# Substitutions in an antibody Fv against YghG

The target is lipoprotein YghG from Escherichia coli.

Target sequence: CASHNENASLLAKKQAQNISQNLPIKSAGYTLVLAQSSGTTVKMTIISEAGTQTTQTPDAFLTSYQRQMCADPTVKLMITEGINYSITINDTRTGNQYQRKLDRTTCGIVKA

Starting Fv, with VH and VL each numbered sequentially: VH: QVQLVQSGAEVKKPGASVKVSCKGSGYTFTDSKIHWVRQAPGQRLEWIGEIQPEDGNTRYNQKFKGRVTLTVDISASTAYMELSSLRSEDTAVYYCARFDYSEVAFDIWGQGTLVTVSS VL: DVVMTQSPLSLPVTPGEPASISCRSSQSLLDQIGDNFLNWYLQKPGQSPQLLIYGASDRASGVPDRFSGSGSGTDFTLKISRVEAEDVGVYYCMQLLYGPPTFGQGTKVEIK

In silico complex, binder last:
Amino acid sequence: CASHNENASLLAKKQAQNISQNLPIKSAGYTLVLAQSSGTTVKMTIISEAGTQTTQTPDAFLTSYQRQMCADPTVKLMITEGINYSITINDTRTGNQYQRKLDRTTCGIVKA
Amino acid sequence: QVQLVQSGAEVKKPGASVKVSCKGSGYTFTDSKIHWVRQAPGQRLEWIGEIQPEDGNTRYNQKFKGRVTLTVDISASTAYMELSSLRSEDTAVYYCARFDYSEVAFDIWGQGTLVTVSS
Amino acid sequence: DVVMTQSPLSLPVTPGEPASISCRSSQSLLDQIGDNFLNWYLQKPGQSPQLLIYGASDRASGVPDRFSGSGSGTDFTLKISRVEAEDVGVYYCMQLLYGPPTFGQGTKVEIK
Repeated sequence: CASHNENASLLAKKQAQNISQNLPIKSAGYTLVLAQSSGTTVKMTIISEAGTQTTQTPDAFLTSYQRQMCADPTVKLMITEGINYSITINDTRTGNQYQRKLDRTTCGIVKA
Repeated sequence: QVQLVQSGAEVKKPGASVKVSCKGSGYTFTDSKIHWVRQAPGQRLEWIGEIQPEDGNTRYNQKFKGRVTLTVDISASTAYMELSSLRSEDTAVYYCARFDYSEVAFDIWGQGTLVTVSS
Repeated sequence: DVVMTQSPLSLPVTPGEPASISCRSSQSLLDQIGDNFLNWYLQKPGQSPQLLIYGASDRASGVPDRFSGSGSGTDFTLKISRVEAEDVGVYYCMQLLYGPPTFGQGTKVEIK
């Protein structure tokens, strides 16, 4: 319904603002540099650091990041409220992008 | 059922090129990467590269020094691996495999394509 | 490149008895959230490889529970609790945490 979507959009905006206050965040050769909202989506942008072979592959990193986020109680609550997350890695060495979407399906959240 | 079906065996001379196809069925082809792996007789498996069908993005094993090109034809649900400047040590069975990003593993493999390089 | 080392390279077995295969990696395969990115594959005679174990210890769909994986970091083990005739073939460990993905030498399991 229209009022439900408007509430989810406001939550997405608030969530993006909360994440942005803690940026940048570095882990495993990747840096989260941007969090924005678009409708009910929280868009998160990650860049790869200048590479050594010890930098995890983007797919391994995204799978671990997805597992971590899907287990987070705040993320679970947001998804239950109709928010989703779009996570993008920009690999600065190749120009390639890697994406994952977090929602009820991809996080395995079962309805009550 | 999910399948990857590869093209048939090839016999090539040194210096030639070979192009192996890998047709996916039973799943949404653009949802998963296709990886290529080869196995020379009596040797371990060796990763060649990967391609994301949706955008054509590739990553290659540096050992091949630009001799390999991976492409896709989305409308045919088919990935291709082309290996140029063939040498006798390129004689191997070439496999395509589907990448499962939740498991971070190759969950479905093609049947393999024997490429023989001989003078 | 991450070097994967298996032992033994040849493993003759009697049906009904257990078998154990070791895999060591030159770098830790444990990521920042505690997951191991180590897979086991079986290549039966005349066939392509098939996934047995992912994440060091998780069985792939349809894999019998007589197969189990264990270990963490750099040392991993695949066990077959009761070897059956259909289990013959070459077993490979593989890492997919760091690029390029790399495989062990293989362990050929065969009936005595």

All structures and changes in binding described here come from computation, not from measurement.

1. VH N57Y, in CDR-H2, is predicted to be deleterious relative to the starting design. The asparagine rests against target N96, while the tyrosine spreads over target G95, N96 and Q97 and hydrogen-bonds to the G95 backbone. These added contacts do not explain the loss, and the asparagine stays.

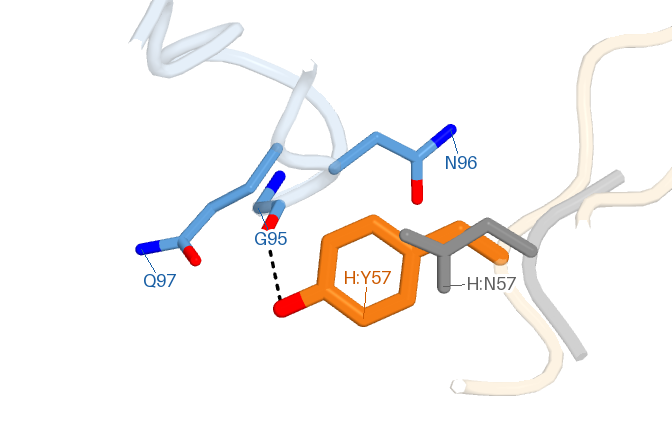
VH N57Y is shown near target G95, N96 and Q97, with the old side chain in gray, the new one in orange and target residues in blue. Each close-up shows one of several predicted models, with close polar atoms joined by dashes; the description keeps to bonds found in a majority of the models.

2. VL D31A+I33D, in CDR-L1, is computed to be slightly favorable and becomes the best design so far. VL A31 gives up the aspartate's hydrogen bond to target S64. VL D33 keeps the isoleucine's contacts with S64 and Q68 on the target helix, adding hydrogen bonds to S64 and a salt bridge to target R67. The pair in effect moves a carboxylate along the loop, plausibly to a better place, although neither substitution is tested alone.

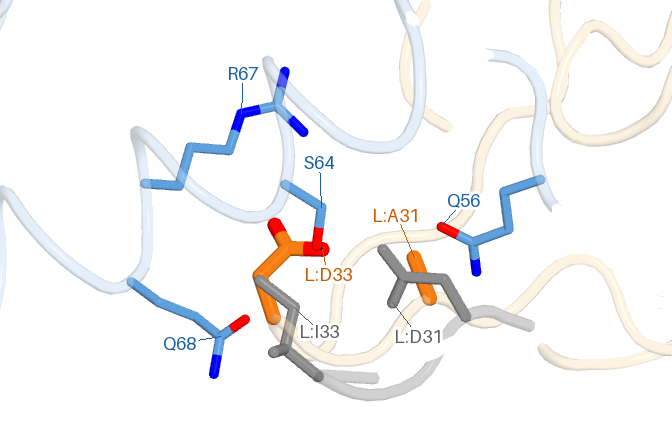
VL D31A+I33D is shown with target Q56, S64, R67 and Q68.

3. VL D35W, also in CDR-L1, is predicted to be deleterious. The aspartate forms a salt bridge with target R67, whereas the tryptophan only lies against that arginine. A large neutral ring seems a poor exchange for a complementary charge, and the mutant is dropped.

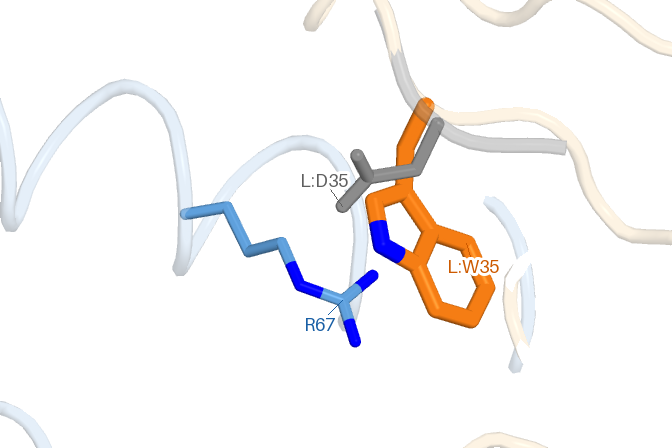
VL D35W is shown beside target R67.

4. VH S102R, in CDR-H3, is predicted to be beneficial and is carried forward. Both residues hydrogen-bond through their backbone to target R67, but the arginine also reaches target I109 in this model. Its long side chain may cover surface that serine cannot.

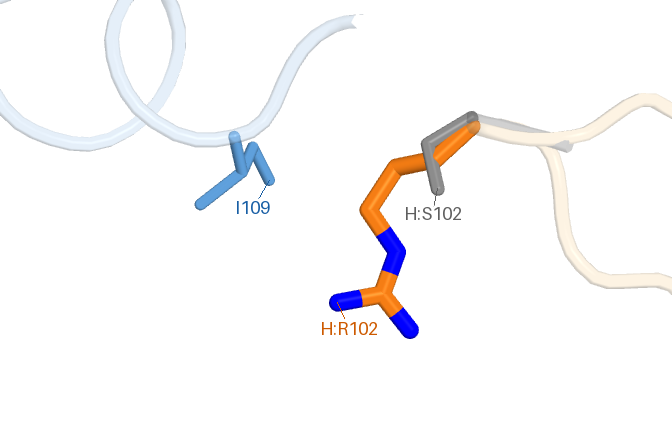
VH S102R appears with target I109.

5. For VH K33Q, in CDR-H1, the computed effect is strongly unfavorable. The lysine lies against target D59, near the start of the helix, and forms a salt bridge with it. Glutamine offers only a neutral hydrogen bond. The positive charge probably matters all the more because VH E50 also sits near target D59, and lysine can offset the repulsion between the two acids.

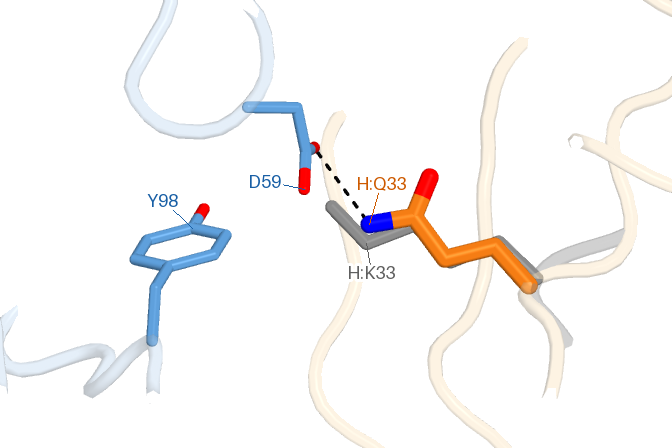
VH K33Q is drawn with target D59 and Y98.

6. VL Q32N shortens a CDR-L1 side chain by one methylene and is predicted to be deleterious. The glutamine hydrogen-bonds to target Q56, while the asparagine bonds to target S27 instead. VL Y98 also loses contact with target T54. Since the amide group is unchanged, reach is the likely issue.

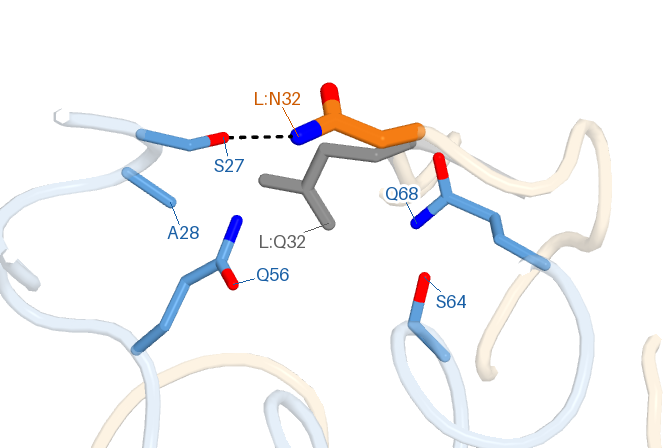
VL Q32N is shown among target S27, A28, Q56, S64 and Q68.

7. VL G99D, in CDR-L3, is computed to be favorable and joins the best design so far. Glycine and aspartate both merely graze target T57, so direct contacts do not account for the gain. Elsewhere, VH R59 now meets target P58. An indirect effect on loop shape or electrostatics is possible.

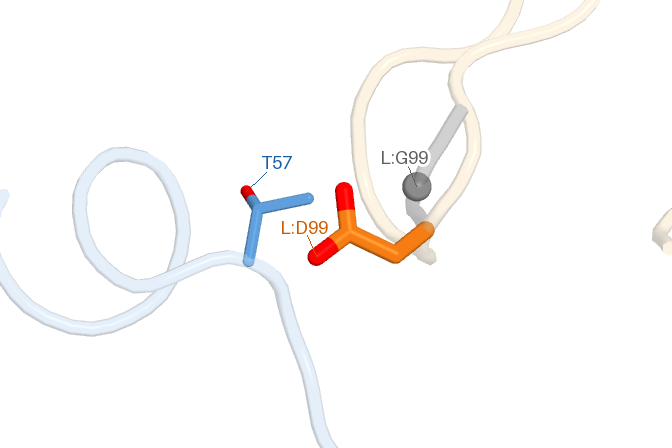
VL G99D is shown near target T57.

8. The CDR-L1 pair VL D35Q+F37E is predicted to be neutral and is not kept. VL Q35 touches target R67 without the former salt bridge, while VL E37 forms a new one to R67 in place of the phenylalanine's packing against target A60 and S64. The relocated charge may make up for the one removed, though other contacts also shift and the two effects cannot be separated.

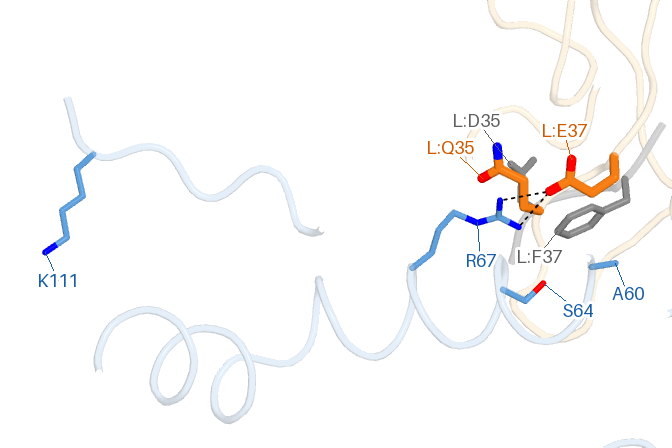
VL D35Q+F37E appears with target A60, S64, R67 and K111.

9. VL Q32L is computed to be unfavorable. Leucine settles against target F61 and S64 and makes a backbone hydrogen bond to target Q68, but the glutamine's bond to target Q56 is gone. Neighboring VL D33 also loses part of its hold on the helix. As with asparagine, the result suggests that this position suits a polar side chain long enough to reach Q56.

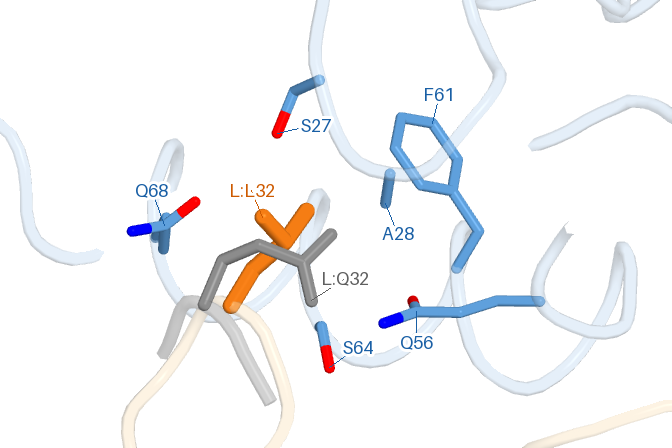
VL Q32L is drawn with target residues including Q56, F61, S64 and Q68.

10. Restoring the starting residue with VH R102S is predicted to be deleterious, in agreement with mutant 4. The backbone hydrogen bond to target R67 survives, which points to the arginine side chain as the source of the advantage. Its contact with target I109 is not consistently present in the best design so far, however, so that explanation remains tentative.

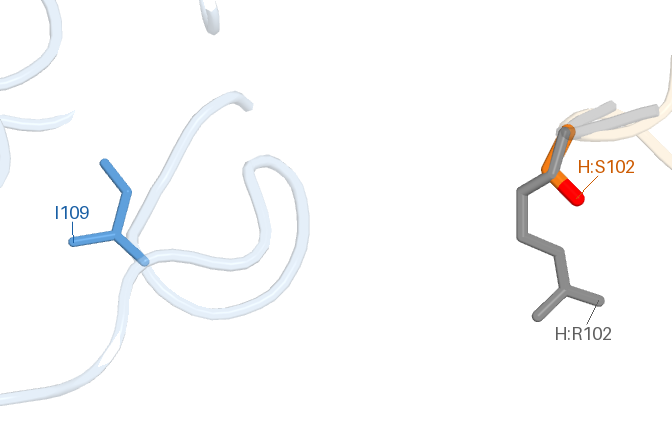
VH R102S is shown with target I109.

11. VL D33T is computed to be strongly unfavorable. The aspartate hydrogen-bonds to target S64, pairs with target R67 and touches target Q68. The threonine mutant cannot be placed reliably on the target, so its contacts are unknown. Losing the charge and adding a branch next to the backbone could both contribute.

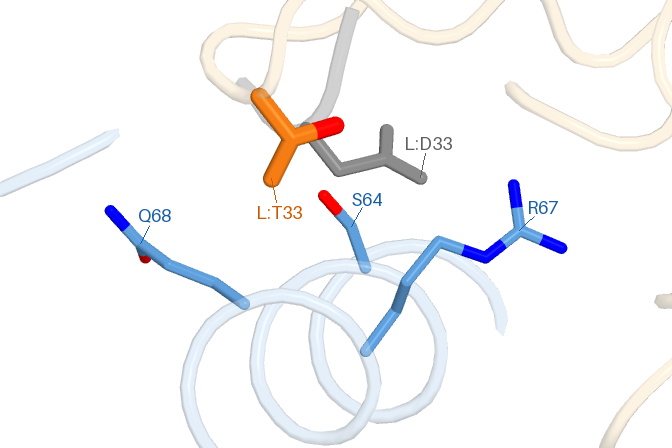
VL D33T is shown with target S64, R67 and Q68.

12. With VL D35Y, the predicted effect is strongly deleterious. Like tryptophan, tyrosine lies against target R67 without a salt bridge. The disturbance extends along CDR-L1, as VL Q32 loses its hydrogen bond to target Q56 and VL D33 its backbone bond to target S64. Both aromatic mutants suggest that a small acid fits better here.

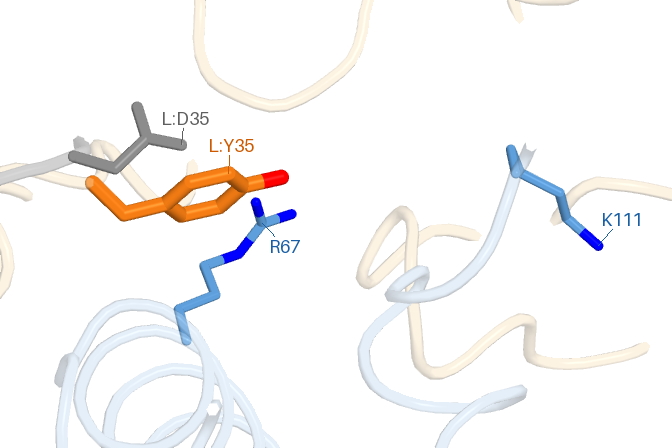
VL D35Y appears with target R67 and K111.

13. VH R102T is computed to be unfavorable. Threonine keeps the backbone hydrogen bond to target R67, as serine does, so that bond cannot explain the difference. A short hydroxyl side chain apparently fails to replace arginine's length or charge.

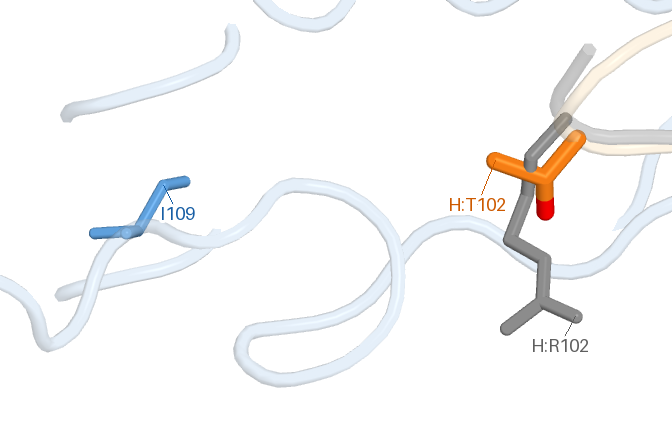
VH R102T is drawn with target I109.

14. Reversing the charge with VH R102D is predicted to be deleterious. The backbone bond to target R67 again persists, and a new salt bridge between VL D99 and target R93 does not rescue the mutant. Serine, threonine and aspartate are all shorter than arginine and all lack its positive charge, so either property could be responsible.

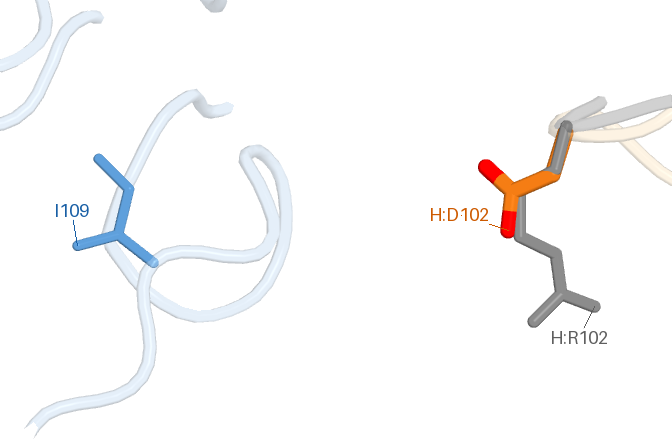
VH R102D is shown alongside target I109.

15. VH Y101E + VL D58K, in CDR-H3 and CDR-L2, is predicted to be neutral and is not adopted. The glutamate keeps the tyrosine's backbone hydrogen bond to target T63 and its contact with target R100. It adds a salt bridge to R100 but also lies near the negative target D59. VL position 58, previously without a stable contact, now places a lysine near the positive target R67. The new attraction and repulsions may roughly cancel.

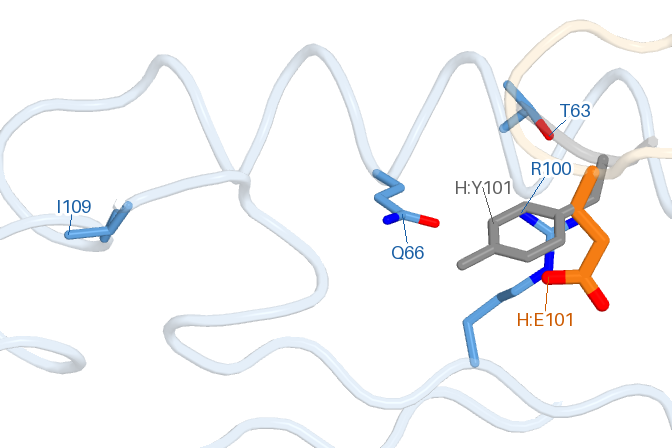
VH Y101E is shown with target T63, Q66, R100 and I109.

16. VL Q32D+D33F is computed to be strongly unfavorable. VL D32 hydrogen-bonds to target S27 and the backbone of target A28, leaving target Q56 behind. VL F33 lies across target F61, S64, Y65 and Q68, but lacks the hydrogen bonds to S64 and the salt bridge to target R67. The broader packing seems unable to replace these polar contacts, though each substitution's share of the loss is unknown.

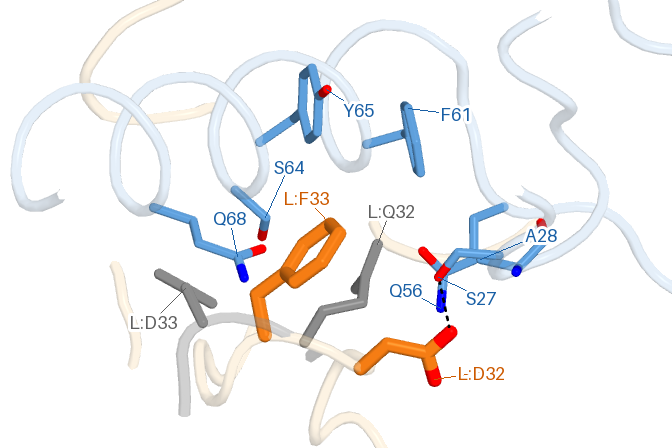
VL Q32D+D33F is drawn with target S27, A28, Q56, F61, S64, Y65 and Q68.

17. The single substitution VL D33Y is predicted to be deleterious. Tyrosine covers target S64, Y65 and Q68 while giving up the aspartate's bonds to target S64 and R67. VL D35 picks up a hydrogen bond to S64, apparently without making up the difference. This supports the inference that VL position 33 is best served by a carboxylate.

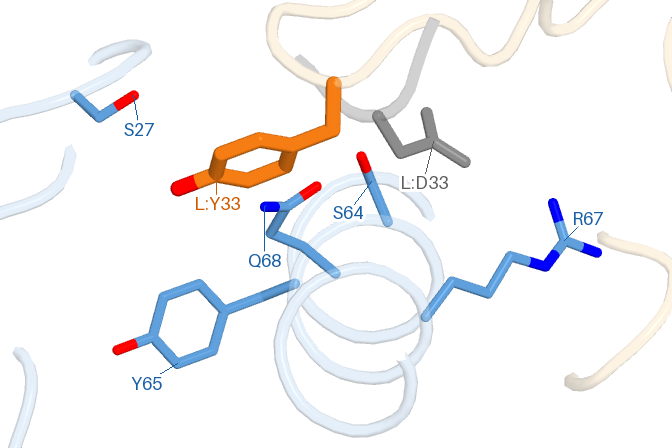
VL D33Y appears among target S27, S64, Y65, R67 and Q68.

18. For VH K33Y+Y101E, the computed outcome is strongly unfavorable. VH Y33 rests against target Y98, and the lysine's salt bridge to target D59 disappears. VH E101 pairs with target R100 but loses the backbone bond to target T63 and brings another acid near D59. Mutants 5 and 15 make the missing lysine the likelier cause, although VH K33Y is not tested alone.

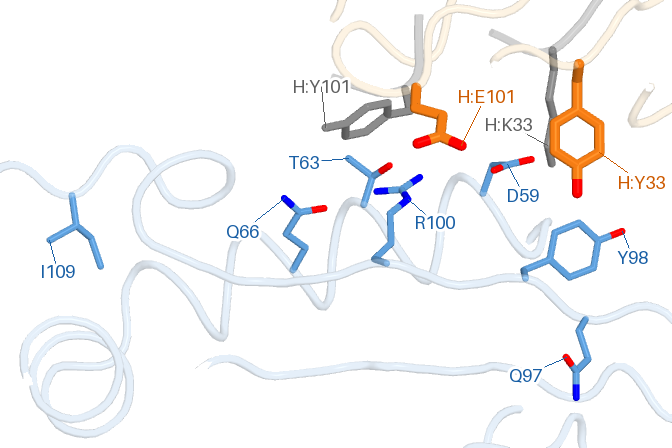
VH K33Y+Y101E is shown with target residues including D59, T63, Y98 and R100.

The best design overall is mutant 7, which carries VH S102R and VL D31A+I33D+G99D. Together these substitutions are predicted to be strongly beneficial relative to the start, and the interface is modelled with moderate confidence.

Final Fv: VH: QVQLVQSGAEVKKPGASVKVSCKGSGYTFTDSKIHWVRQAPGQRLEWIGEIQPEDGNTRYNQKFKGRVTLTVDISASTAYMELSSLRSEDTAVYYCARFDYREVAFDIWGQGTLVTVSS VL: DVVMTQSPLSLPVTPGEPASISCRSSQSLLAQDGDNFLNWYLQKPGQSPQLLIYGASDRASGVPDRFSGSGSGTDFTLKISRVEAEDVGVYYCMQLLYDPPTFGQGTKVEIK

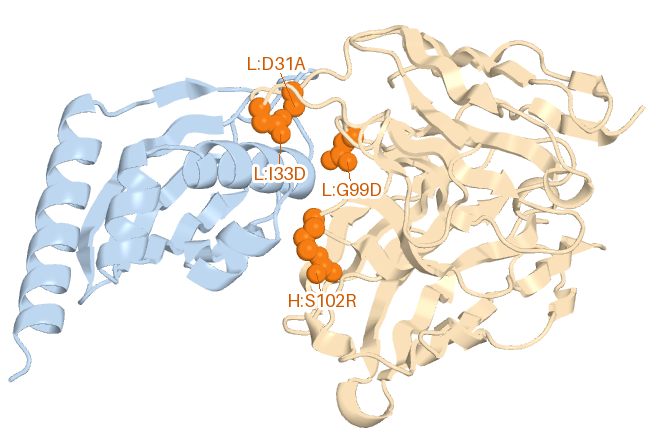
The whole final complex is shown with the target in pale blue, the binder in pale orange and the side chains that differ from the start as orange spheres.

The predictions favor a binder that matches the charges along the target helix from P58 to Q68. Target D59 calls for a positive partner, supplied by VH K33. Target R67 calls for acids, supplied by VL D33 and D35, with VL D33 also hydrogen-bonding to target S64. Glutamine is preferred at VL 32, where it reaches target Q56. Arginine at VH 102 and aspartate at VL 99 are favored too, for reasons the contacts leave uncertain.

Around these positions, the modelled interface rests on VL L96, L97 and Y98, which hold the target loop from T54 to T57 through packing and backbone hydrogen bonds, and on VH F99, VH Y101, VH V104 and VL F37 along the helix. None of these is varied alone, so their side-chain preferences remain open.

The predictions disfavor removing the lysine at VH 33, replacing the CDR-L1 aspartates with aromatic rings, putting threonine at VL 33, making VL 32 shorter or nonpolar, and placing a short polar residue at VH 102 or tyrosine at VH 57. On this surface, extra packing is not predicted to repay the loss of a well-placed salt bridge.